# Designing a minibinder against ribonuclease VapC

Our target is the bacterial ribonuclease VapC.

Target sequence: MPLFDTDVLIDILRGKAGAKEAVLKYSGMENLISVITYGEILFGMREHEDEKTLMFLNAFKTVGVEKETAEIALDIKRRSKGHSLELYDCLIAAIAIKRNIPLITRNKKHYPDKRVRVITPEY

Starting binder sequence: SEREEFYKKIKKFLENFLMKAMRKYIRAMEEAEKSGNKEEAKEAIKSFNEVIEKYVYMRRLMKRYERGEISQEELIKMIKEVLSQ

Co-folded model of the target and the binder:
């Protein structure tokens, strides 16, 4: 039950060669995206809303930020003072940690917390 | 540069906005758990989700500014509009 980061979904939507097959290789029974990823893609499409993009997003289960998830994210942010991690990435990492699931992303350097199991698809 | 300093300032402001909301959310959920008040928990979740949506949207505006799609004045105006909702 993986969590897919925003970058790999954008690569699929833009038709980047090999992205769809490489990313969806990690699909499971449920394929998760954070509410943050959902919003990033939705608001990025506001001027050019596309029914296909909305159908694509609806193939994923969107997960929110629970109390414990918010606590974990603030802890990651606090510990990262020397790395200047964005709060955005801390929230995505916290969801993966709380649910004990892998994060599918090509932005491994954004996720230095060792509790995050990062899987980087090749394409 | 003045452009880079402005960008960093707004980015920090938005992060602080979300962090404050996260702390409020955590406190509200703790209170709801102690009281057993499921309606307070639902309202805290709904309220926090609205803040998440605003944060993500304003972050998109920052990217548009970075790309030169909107001016500094337009960015400030749009952020103020979102925060006044």
């Amino acid at each position: 039950m993986p969590l897919f980061d925003t970058d790999v979904l954008i690569d699929i939507l833009r038709g980047k060669a090999g992205a769809k097959e490489a990313v969806l290789k990690y699909s499971g029974m449920e394929n998760l995206i954070s509410v943050i990823t959902y919003g990033e893609i939705l608001f990025g499409m506001r001027e050019h809303e596309d029914e296909k993009t909305l159908m694509f997003l609806n193939a994923f289960k969107t997960v929110g930020v629970e109390k414990e998830t918010a606590e974990i994210a603030l802890d990651i942010k606090r510990r990262s003072k020397g790395h200047s991690l964005e709060l955005y990435d801390c929230l995505i990492a916290a969801i993966a940690i709380k649910r004990n699931i892998p994060l599918i992303t090509r932005n491994k350097k954004h996720y230095p917390d060792k509790r995050v199991r990062v899987i980087t698809p090749e394409y | 540069s003045e452009r880079e300093e402005f960008y960093k300032k707004i980015k920090k402001f938005l992060e602080n906005f979300l962090m404050k909301a996260m702390r409020k959310y955590i406190r509200a959920m703790e209170e709801a758990e102690k009281s057993g008040n499921k309606e307070e928990a639902k309202e805290a979740i709904k309220s926090f989700n609205e803040v998440i949506e605003k944060y993500v949207y304003m972050r998109r505006l920052m990217k548009r500014y970075e790309r030169g799609e909107i001016s500094q004045e337009e960015l400030i105006k749009m952020i103020k509009e979102v925060l006044s909702q």

Every structure and every change in binding we discuss is a computed prediction, not a measurement.

## Arg23 to Phe and Ile52 to Tyr

When we change the binder's Arg23 to Phe and Ile52 to Tyr, contact with the target should weaken sharply. Arg23, in the first helix, only grazes target Leu74, while the phenylalanine rests against Leu74, Lys77 and Leu87. But in the second helix, Ile52's contact with target Val35 disappears, and the whole binder sits differently. Perhaps the tyrosine is too bulky, though we cannot separate the substitutions. The starting sequence remains our working design.

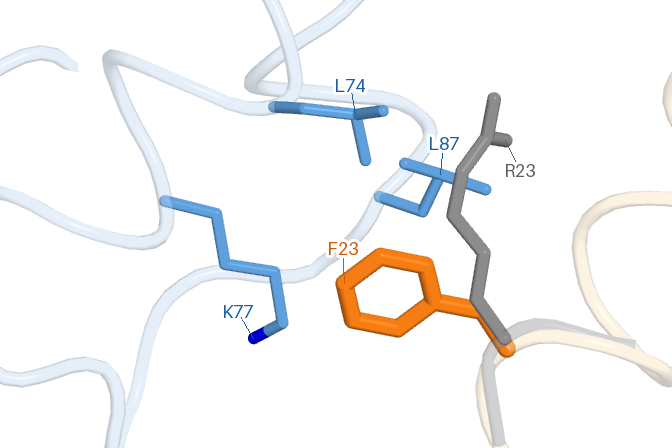
Arg23 to Phe near target Leu74, Lys77 and Leu87, with the old binder laid onto the new pose, the old side chain gray, the new one orange and target residues blue. Each close-up shows one of several predicted models, with close polar atoms joined by dashes; the description keeps to bonds found in a majority of the models.

## Tyr25 to Phe

Our note on this design reads: Tyr25 to Phe is predicted to make it bind better. The tyrosine, in the first helix, hydrogen-bonds to the backbone of target Val65 and lies against Glu66 and Lys67. Phenylalanine gives up that bond, keeps the packing and also reaches target Ala70.

Now look at the neighbors. Binder Asn49 takes over hydrogen bonding to the Val65 backbone, binder Ile52 meets Val65, and binder Glu33 forms a salt bridge with target Lys67. Binder Glu15 loses target Leu87, and binder Lys63 loses its salt bridge to target Glu40. Removing the hydroxyl may let the ring and its surroundings settle more snugly. This becomes the working design.

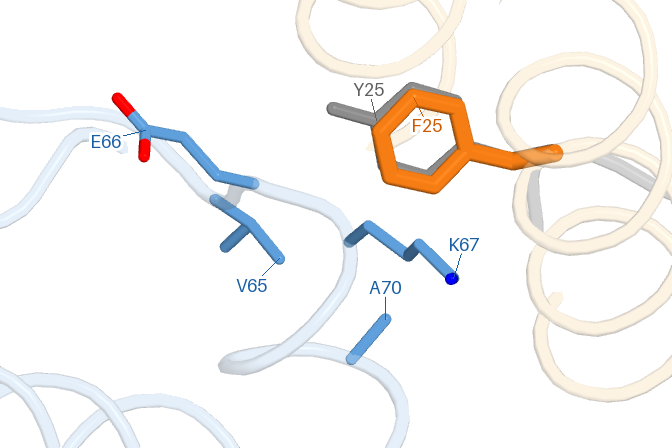
Tyr25 to Phe, with target Val65, Glu66, Lys67 and Ala70.

## Met19 to Gln and Met22 to Gln

Introduced together, Met19 to Gln and Met22 to Gln are expected to impair binding severely. Both methionines reach from the first helix to target Leu74 and Leu87, and Met22 also touches Ala70. With glutamines, the model cannot place the binder reliably. Glutamine is about as long as methionine, but its amide needs hydrogen-bond partners, which leucine side chains cannot supply. We keep the methionines.

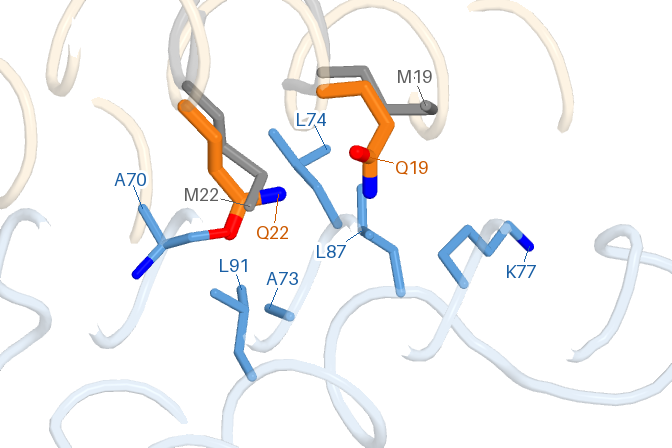
Met19 to Gln and Met22 to Gln, laid onto the earlier design's pose, near target Ala70, Leu74, Leu87 and Leu91.

## Lys63 to Glu

What Lys63 to Glu does, basically, is reduce predicted binding. The lysine, in the second helix, only brushes target Glu40, and the glutamate makes no lasting contact. So why should it matter? Charges act at a distance, and we have probably traded attraction to Glu40 for repulsion. Lys63 stays.

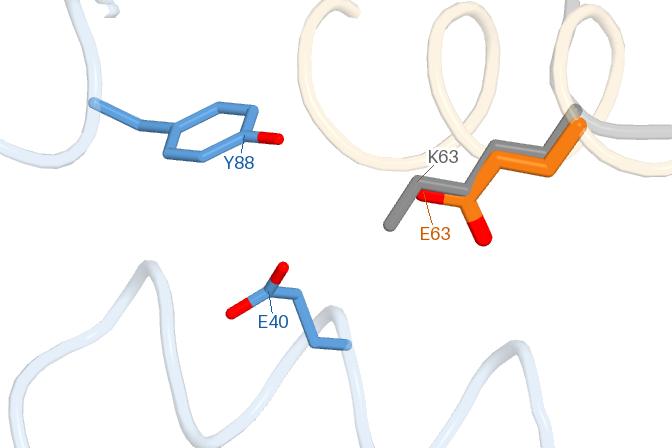
Lys63 to Glu, with target Glu40 and Tyr88.

## Met22 to Asp and Ile26 to Thr

Grafting Met22 to Asp and Ile26 to Thr onto the working design greatly loosens its modelled grip. Met22 covers target Ala70, Leu74 and Leu87, and Ile26, a turn further along, lies against Ala70 and Glu71. No dependable binding arrangement emerges with their replacements. Both are shorter and more polar, and burying aspartate among leucines is likely to be especially costly. We discard the pair.

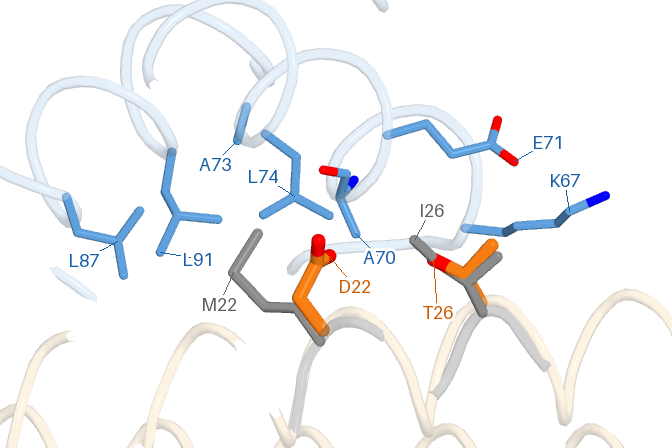
Met22 to Asp and Ile26 to Thr, laid onto the earlier design's pose, near target Ala70, Glu71, Leu74 and Leu87.

## Lys11 to Asp, Phe25 to Val and Arg60 to Glu

With Lys11 to Asp, Phe25 to Val and Arg60 to Glu applied, the interaction should become far weaker. In the working design, Lys11 pairs with target Glu86, Phe25 spans target Glu66, Lys67 and Ala70, and Arg60 leans on target Phe43 and Gly44. The new design has no trustworthy placement. We have shrunk a ring and put acids near target Glu86 and Glu40, and any of these could contribute. None is kept.

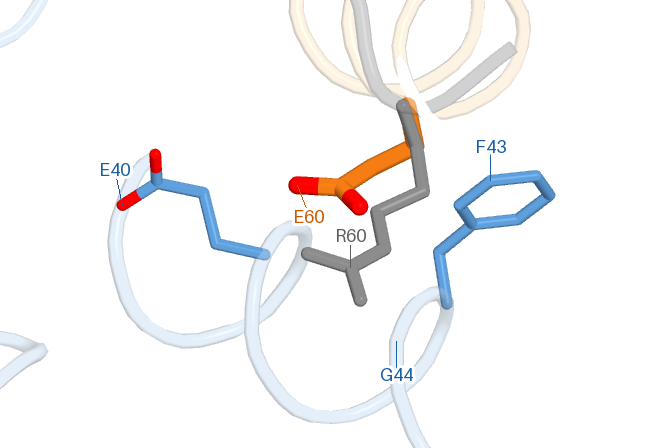
Arg60 to Glu, with target Glu40, Phe43 and Gly44.

## Glu30 to Arg, Glu33 to Lys and Ile52 to Leu

The annotation for Glu30 to Arg, Glu33 to Lys and Ile52 to Leu is much poorer predicted binding. Glu30 lies against target Lys67, although near the like charge of Glu71, and Glu33 forms a salt bridge with that lysine. Ile52 fits against target Val35, Ile36 and Val65. After the substitutions, the docking is uncertain. The new positive charges may repel Lys67, and leucine's different branching may fit less well. The working design stands.

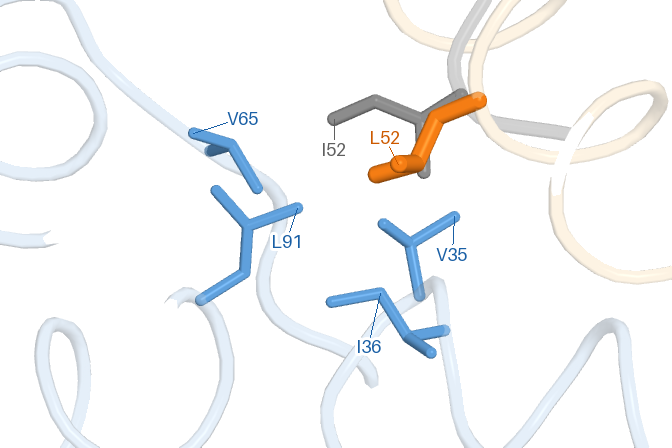
Ile52 to Leu, with target Val35, Ile36, Val65 and Leu91.

## Lys11 to Arg

Introduced into this binder, Lys11 to Arg has essentially no effect on computed binding. Either residue forms a salt bridge from the first helix to target Glu86, which suggests that the positive charge matters more than the group carrying it. We stay with lysine.

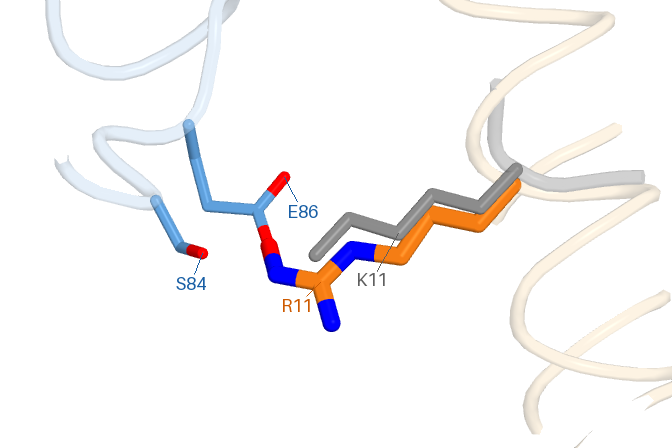
Lys11 to Arg, with target Ser84 and Glu86.

## Glu30 to Tyr and Glu33 to Gln

What Glu30 to Tyr and Glu33 to Gln do is cut predicted binding substantially. Both glutamates sit by target Lys67, and without them the model settles on no convincing complex. Glutamine cannot reproduce Glu33's salt bridge, and tyrosine adds bulk nearby. Losing the negative charge around that lysine is a plausible explanation. Both glutamates remain.

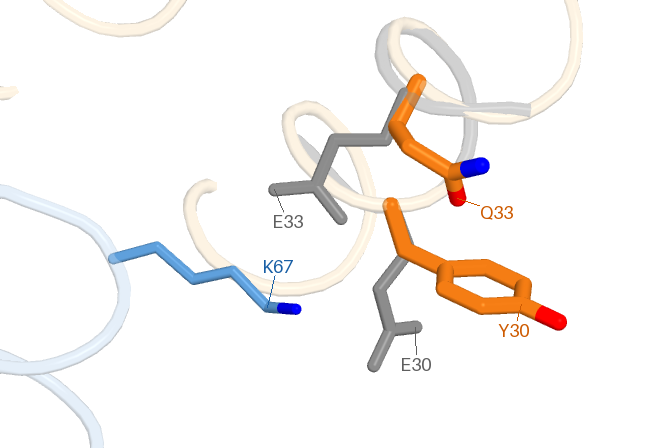
Glu30 to Tyr and Glu33 to Gln, laid onto the earlier design's pose, beside target Lys67.

## Ile26 to Arg, Glu30 to Tyr and Ile52 to Leu

Adding Ile26 to Arg, Glu30 to Tyr and Ile52 to Leu to the working design should loosen its hold considerably. The original residues contact target Ala70 and Glu71, Lys67, and the patch around Val65, respectively. Again, we get no reliable placement. Arginine may be awkward against little Ala70. Notice that Tyr30 and Leu52 have each accompanied a large setback before, but always with other substitutions, so we cannot single either out. We set this design aside.

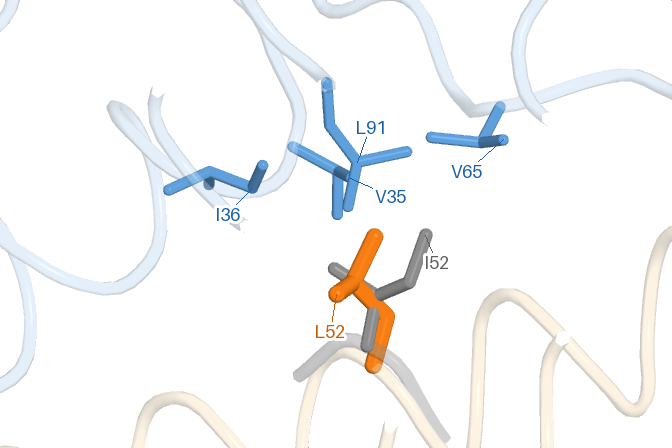
Ile52 to Leu, shown against target Val35, Ile36, Val65 and Leu91.

## Phe25 to Met and Tyr57 to Met

When Phe25 to Met and Tyr57 to Met are applied, the association should weaken markedly. Met25 still touches target Glu66 and Lys67 but misses Ala70, and binder Glu33 loses its salt bridge to Lys67. Met57, in the second helix, touches target Phe43 just as the tyrosine does. Contacts gained elsewhere, including a salt bridge from binder Arg59 to target Glu40, do not compensate. Flexible chains may be poor stand-ins for flat rings here, and we retain both rings.

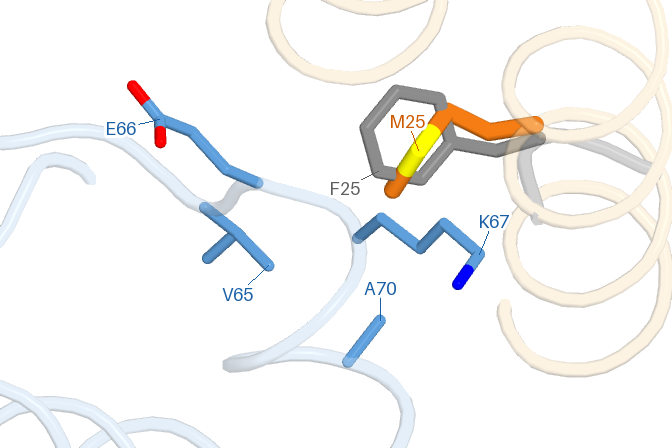
Phe25 to Met, with target Val65, Glu66, Lys67 and Ala70.

## Phe25 to Trp, Val56 to Ile and Lys63 to Arg

For Phe25 to Trp, Val56 to Ile and Lys63 to Arg, the forecast is much worse binding. These look conservative, yet the binder's position becomes uncertain. Val56 nestles among target Ile36, Gly39, Glu40 and Phe43, where an extra methyl group might not fit. Tryptophan could likewise crowd Phe25's place by target Ala70, while arginine preserves the charge near target Glu40. Crowding is only our inference, and we carry nothing forward.

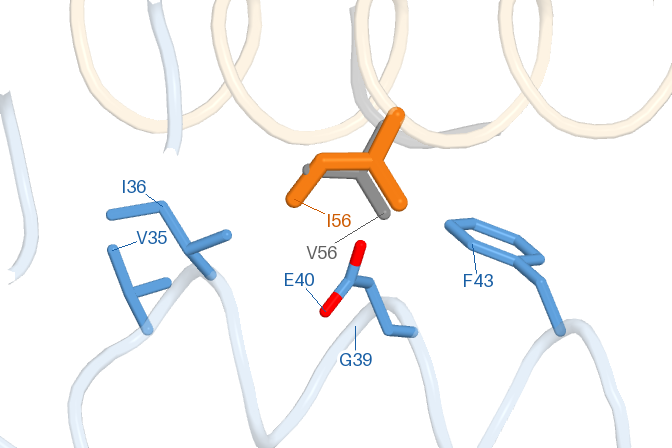
Val56 to Ile, with target Val35, Ile36, Gly39, Glu40 and Phe43.

## Arg59 to Asn

In this binder, Arg59 to Asn is predicted to impair binding. The arginine, in the second helix, both rests on target Tyr88 and forms a salt bridge with target Glu86. Asparagine keeps the Tyr88 contact, but it is short and neutral. The missing salt bridge is the likely cost, so Arg59 stays.

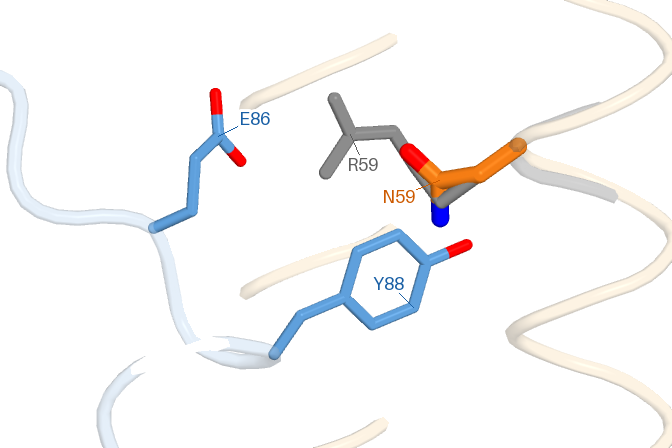
Arg59 to Asn, with target Glu86 and Tyr88.

## Phe48 to Leu, Arg60 to Phe and Met78 to Asn

Taken together, Phe48 to Leu, Arg60 to Phe and Met78 to Asn boost modelled binding. Leu48 keeps the contact with target Val65, and position 78, in the third helix, makes no steady contact either way. Phe60 inherits the arginine's place on target Phe43 and Gly44, a surface that plausibly suits a ring. Binder Glu15 regains target Leu87 and binder Lys63 regains its salt bridge to target Glu40, while binder Ile52 loses target Val35. We cannot divide the credit, and all three enter the working design.

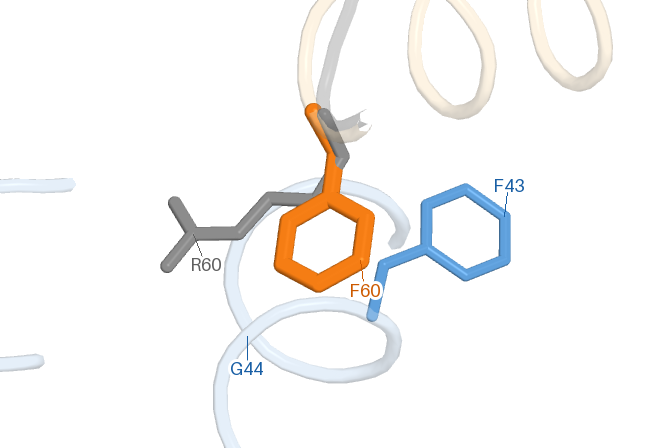
Arg60 to Phe, with target Phe43 and Gly44.

## Glu30 to Asn and Tyr57 to Phe

Grafting on Glu30 to Asn and Tyr57 to Phe leaves the predicted grip about the same. Asn30 removes the like-charge pairing with target Glu71 and hydrogen-bonds to target Lys67. Phe57 keeps the packing on target Phe43. Unless opposing effects cancel, neither the charge at 30 nor the hydroxyl at 57 seems essential. Our working design is unchanged.

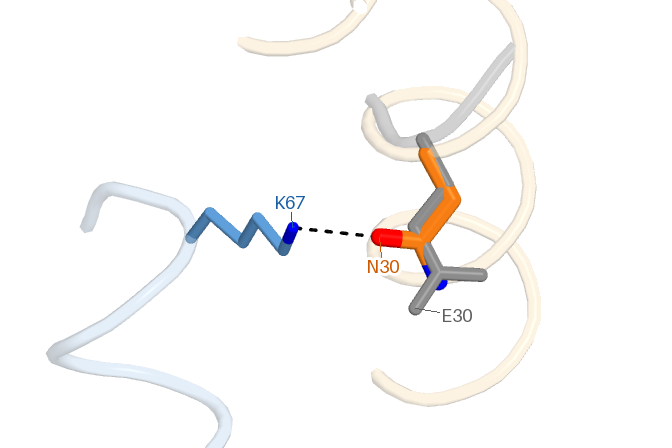
Glu30 to Asn, beside target Lys67.

## Asn49 to Gln and Tyr57 to Met

Once we apply Asn49 to Gln and Tyr57 to Met, contact with the target should weaken greatly. Asn49 sits against target Gly64 and hydrogen-bonds to the Val65 backbone. Glutamine, one carbon longer, holds neither contact. Met57 still touches target Phe43, but binder Ile52 loses target Ile36 and binder Tyr55 loses target Tyr88, with some gains around target Lys67 and Glu40. The amide's reach may be critical, although Met57 also appears in an earlier large loss. We keep neither.

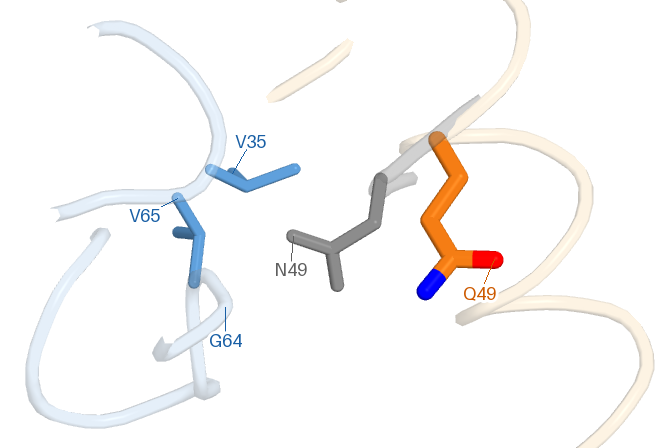
Asn49 to Gln, with target Val35, Gly64 and Val65.

## Met29 to Gln and Phe60 to Tyr

Our note on Met29 to Gln and Phe60 to Tyr says the design should bind much as before. Gln29, in the first helix, lies against target Lys67 as methionine does. Tyr60 preserves the packing on target Phe43 and Gly44 and adds a hydrogen bond to the Phe43 backbone. Other contacts appear at target Lys67 and Leu87, so the contacts alone do not explain the tie. New hydrogen bonds may merely replace bonds to water. We keep Met29 and Phe60.

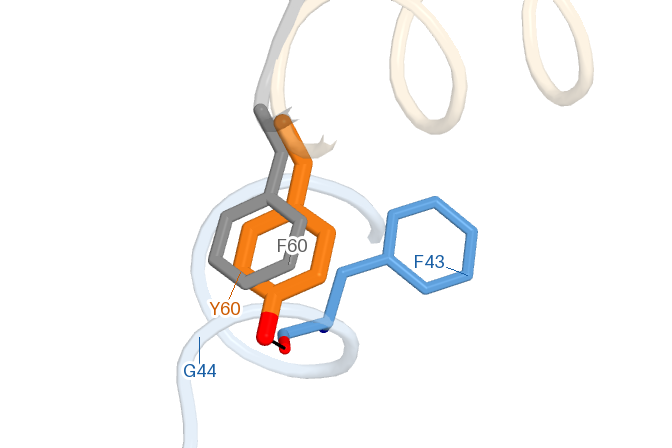
Phe60 to Tyr, with target Phe43 and Gly44.

## Ala21 to Lys and Glu53 to Ile

Introduced into the working design, Ala21 to Lys and Glu53 to Ile improve predicted binding. Position 21, in the first helix, has no stable target contact before or after. Glu53, in the second, only skims target Val35 and Phe43, whereas isoleucine packs against both. Binder Glu15 also gains a hydrogen bond to the target Leu87 backbone, and binder Ile45 meets target Glu66. Replacing a charge with hydrocarbon on a nonpolar patch is an appealing explanation, though Lys21 may contribute indirectly. We carry both forward.

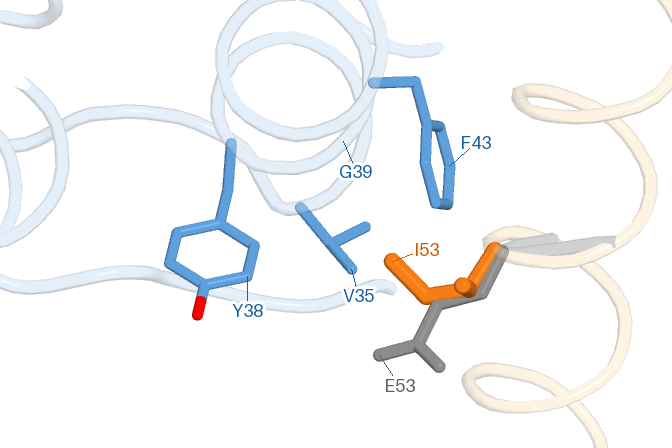
Glu53 to Ile, with target Val35, Tyr38, Gly39 and Phe43.

## The resulting binder and what VapC asks of it

That design is our best overall, with a confidently modelled interface and far better predicted binding than the start. It carries Ala21 to Lys, Tyr25 to Phe, Phe48 to Leu, Glu53 to Ile, Arg60 to Phe and Met78 to Asn.

Final binder sequence: SEREEFYKKIKKFLENFLMKKMRKFIRAMEEAEKSGNKEEAKEAIKSLNEVIIKYVYMRFLMKRYERGEISQEELIKNIKEVLSQ

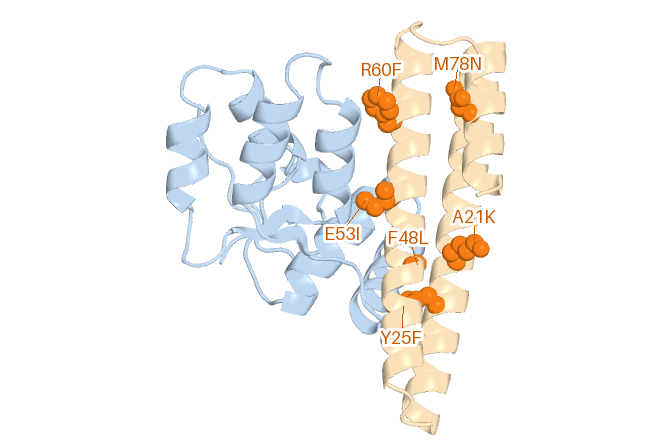
The whole final complex, with the target pale blue, the binder pale orange and side chains that differ from the start as orange spheres.

So what do the predictions favor? On the binder's first helix, they favor nonpolar Met19, Met22 and Ile26 over the target surface formed by Ala70, Leu74 and Leu87, with phenylalanine at 25. On the second, they favor Ile52, Ile53 and a compact Val56 against target Val35, Ile36, Val65 and Phe43, and rings at 57 and 60 beside Phe43. Binder Asn49 supplies a short amide for the target Val65 backbone.

Around that core, they favor complementary charges: positive at binder positions 11 and 59 for target Glu86, positive at 63 for target Glu40, and negative at 33 for target Lys67. They disfavor polar groups over the leucines, reversed charges and extra bulk in snug sites. Much of that evidence comes from combined substitutions, so the clearest single lessons are to choose Phe over Tyr at 25, keep Arg59's salt bridge and avoid an acid at 63.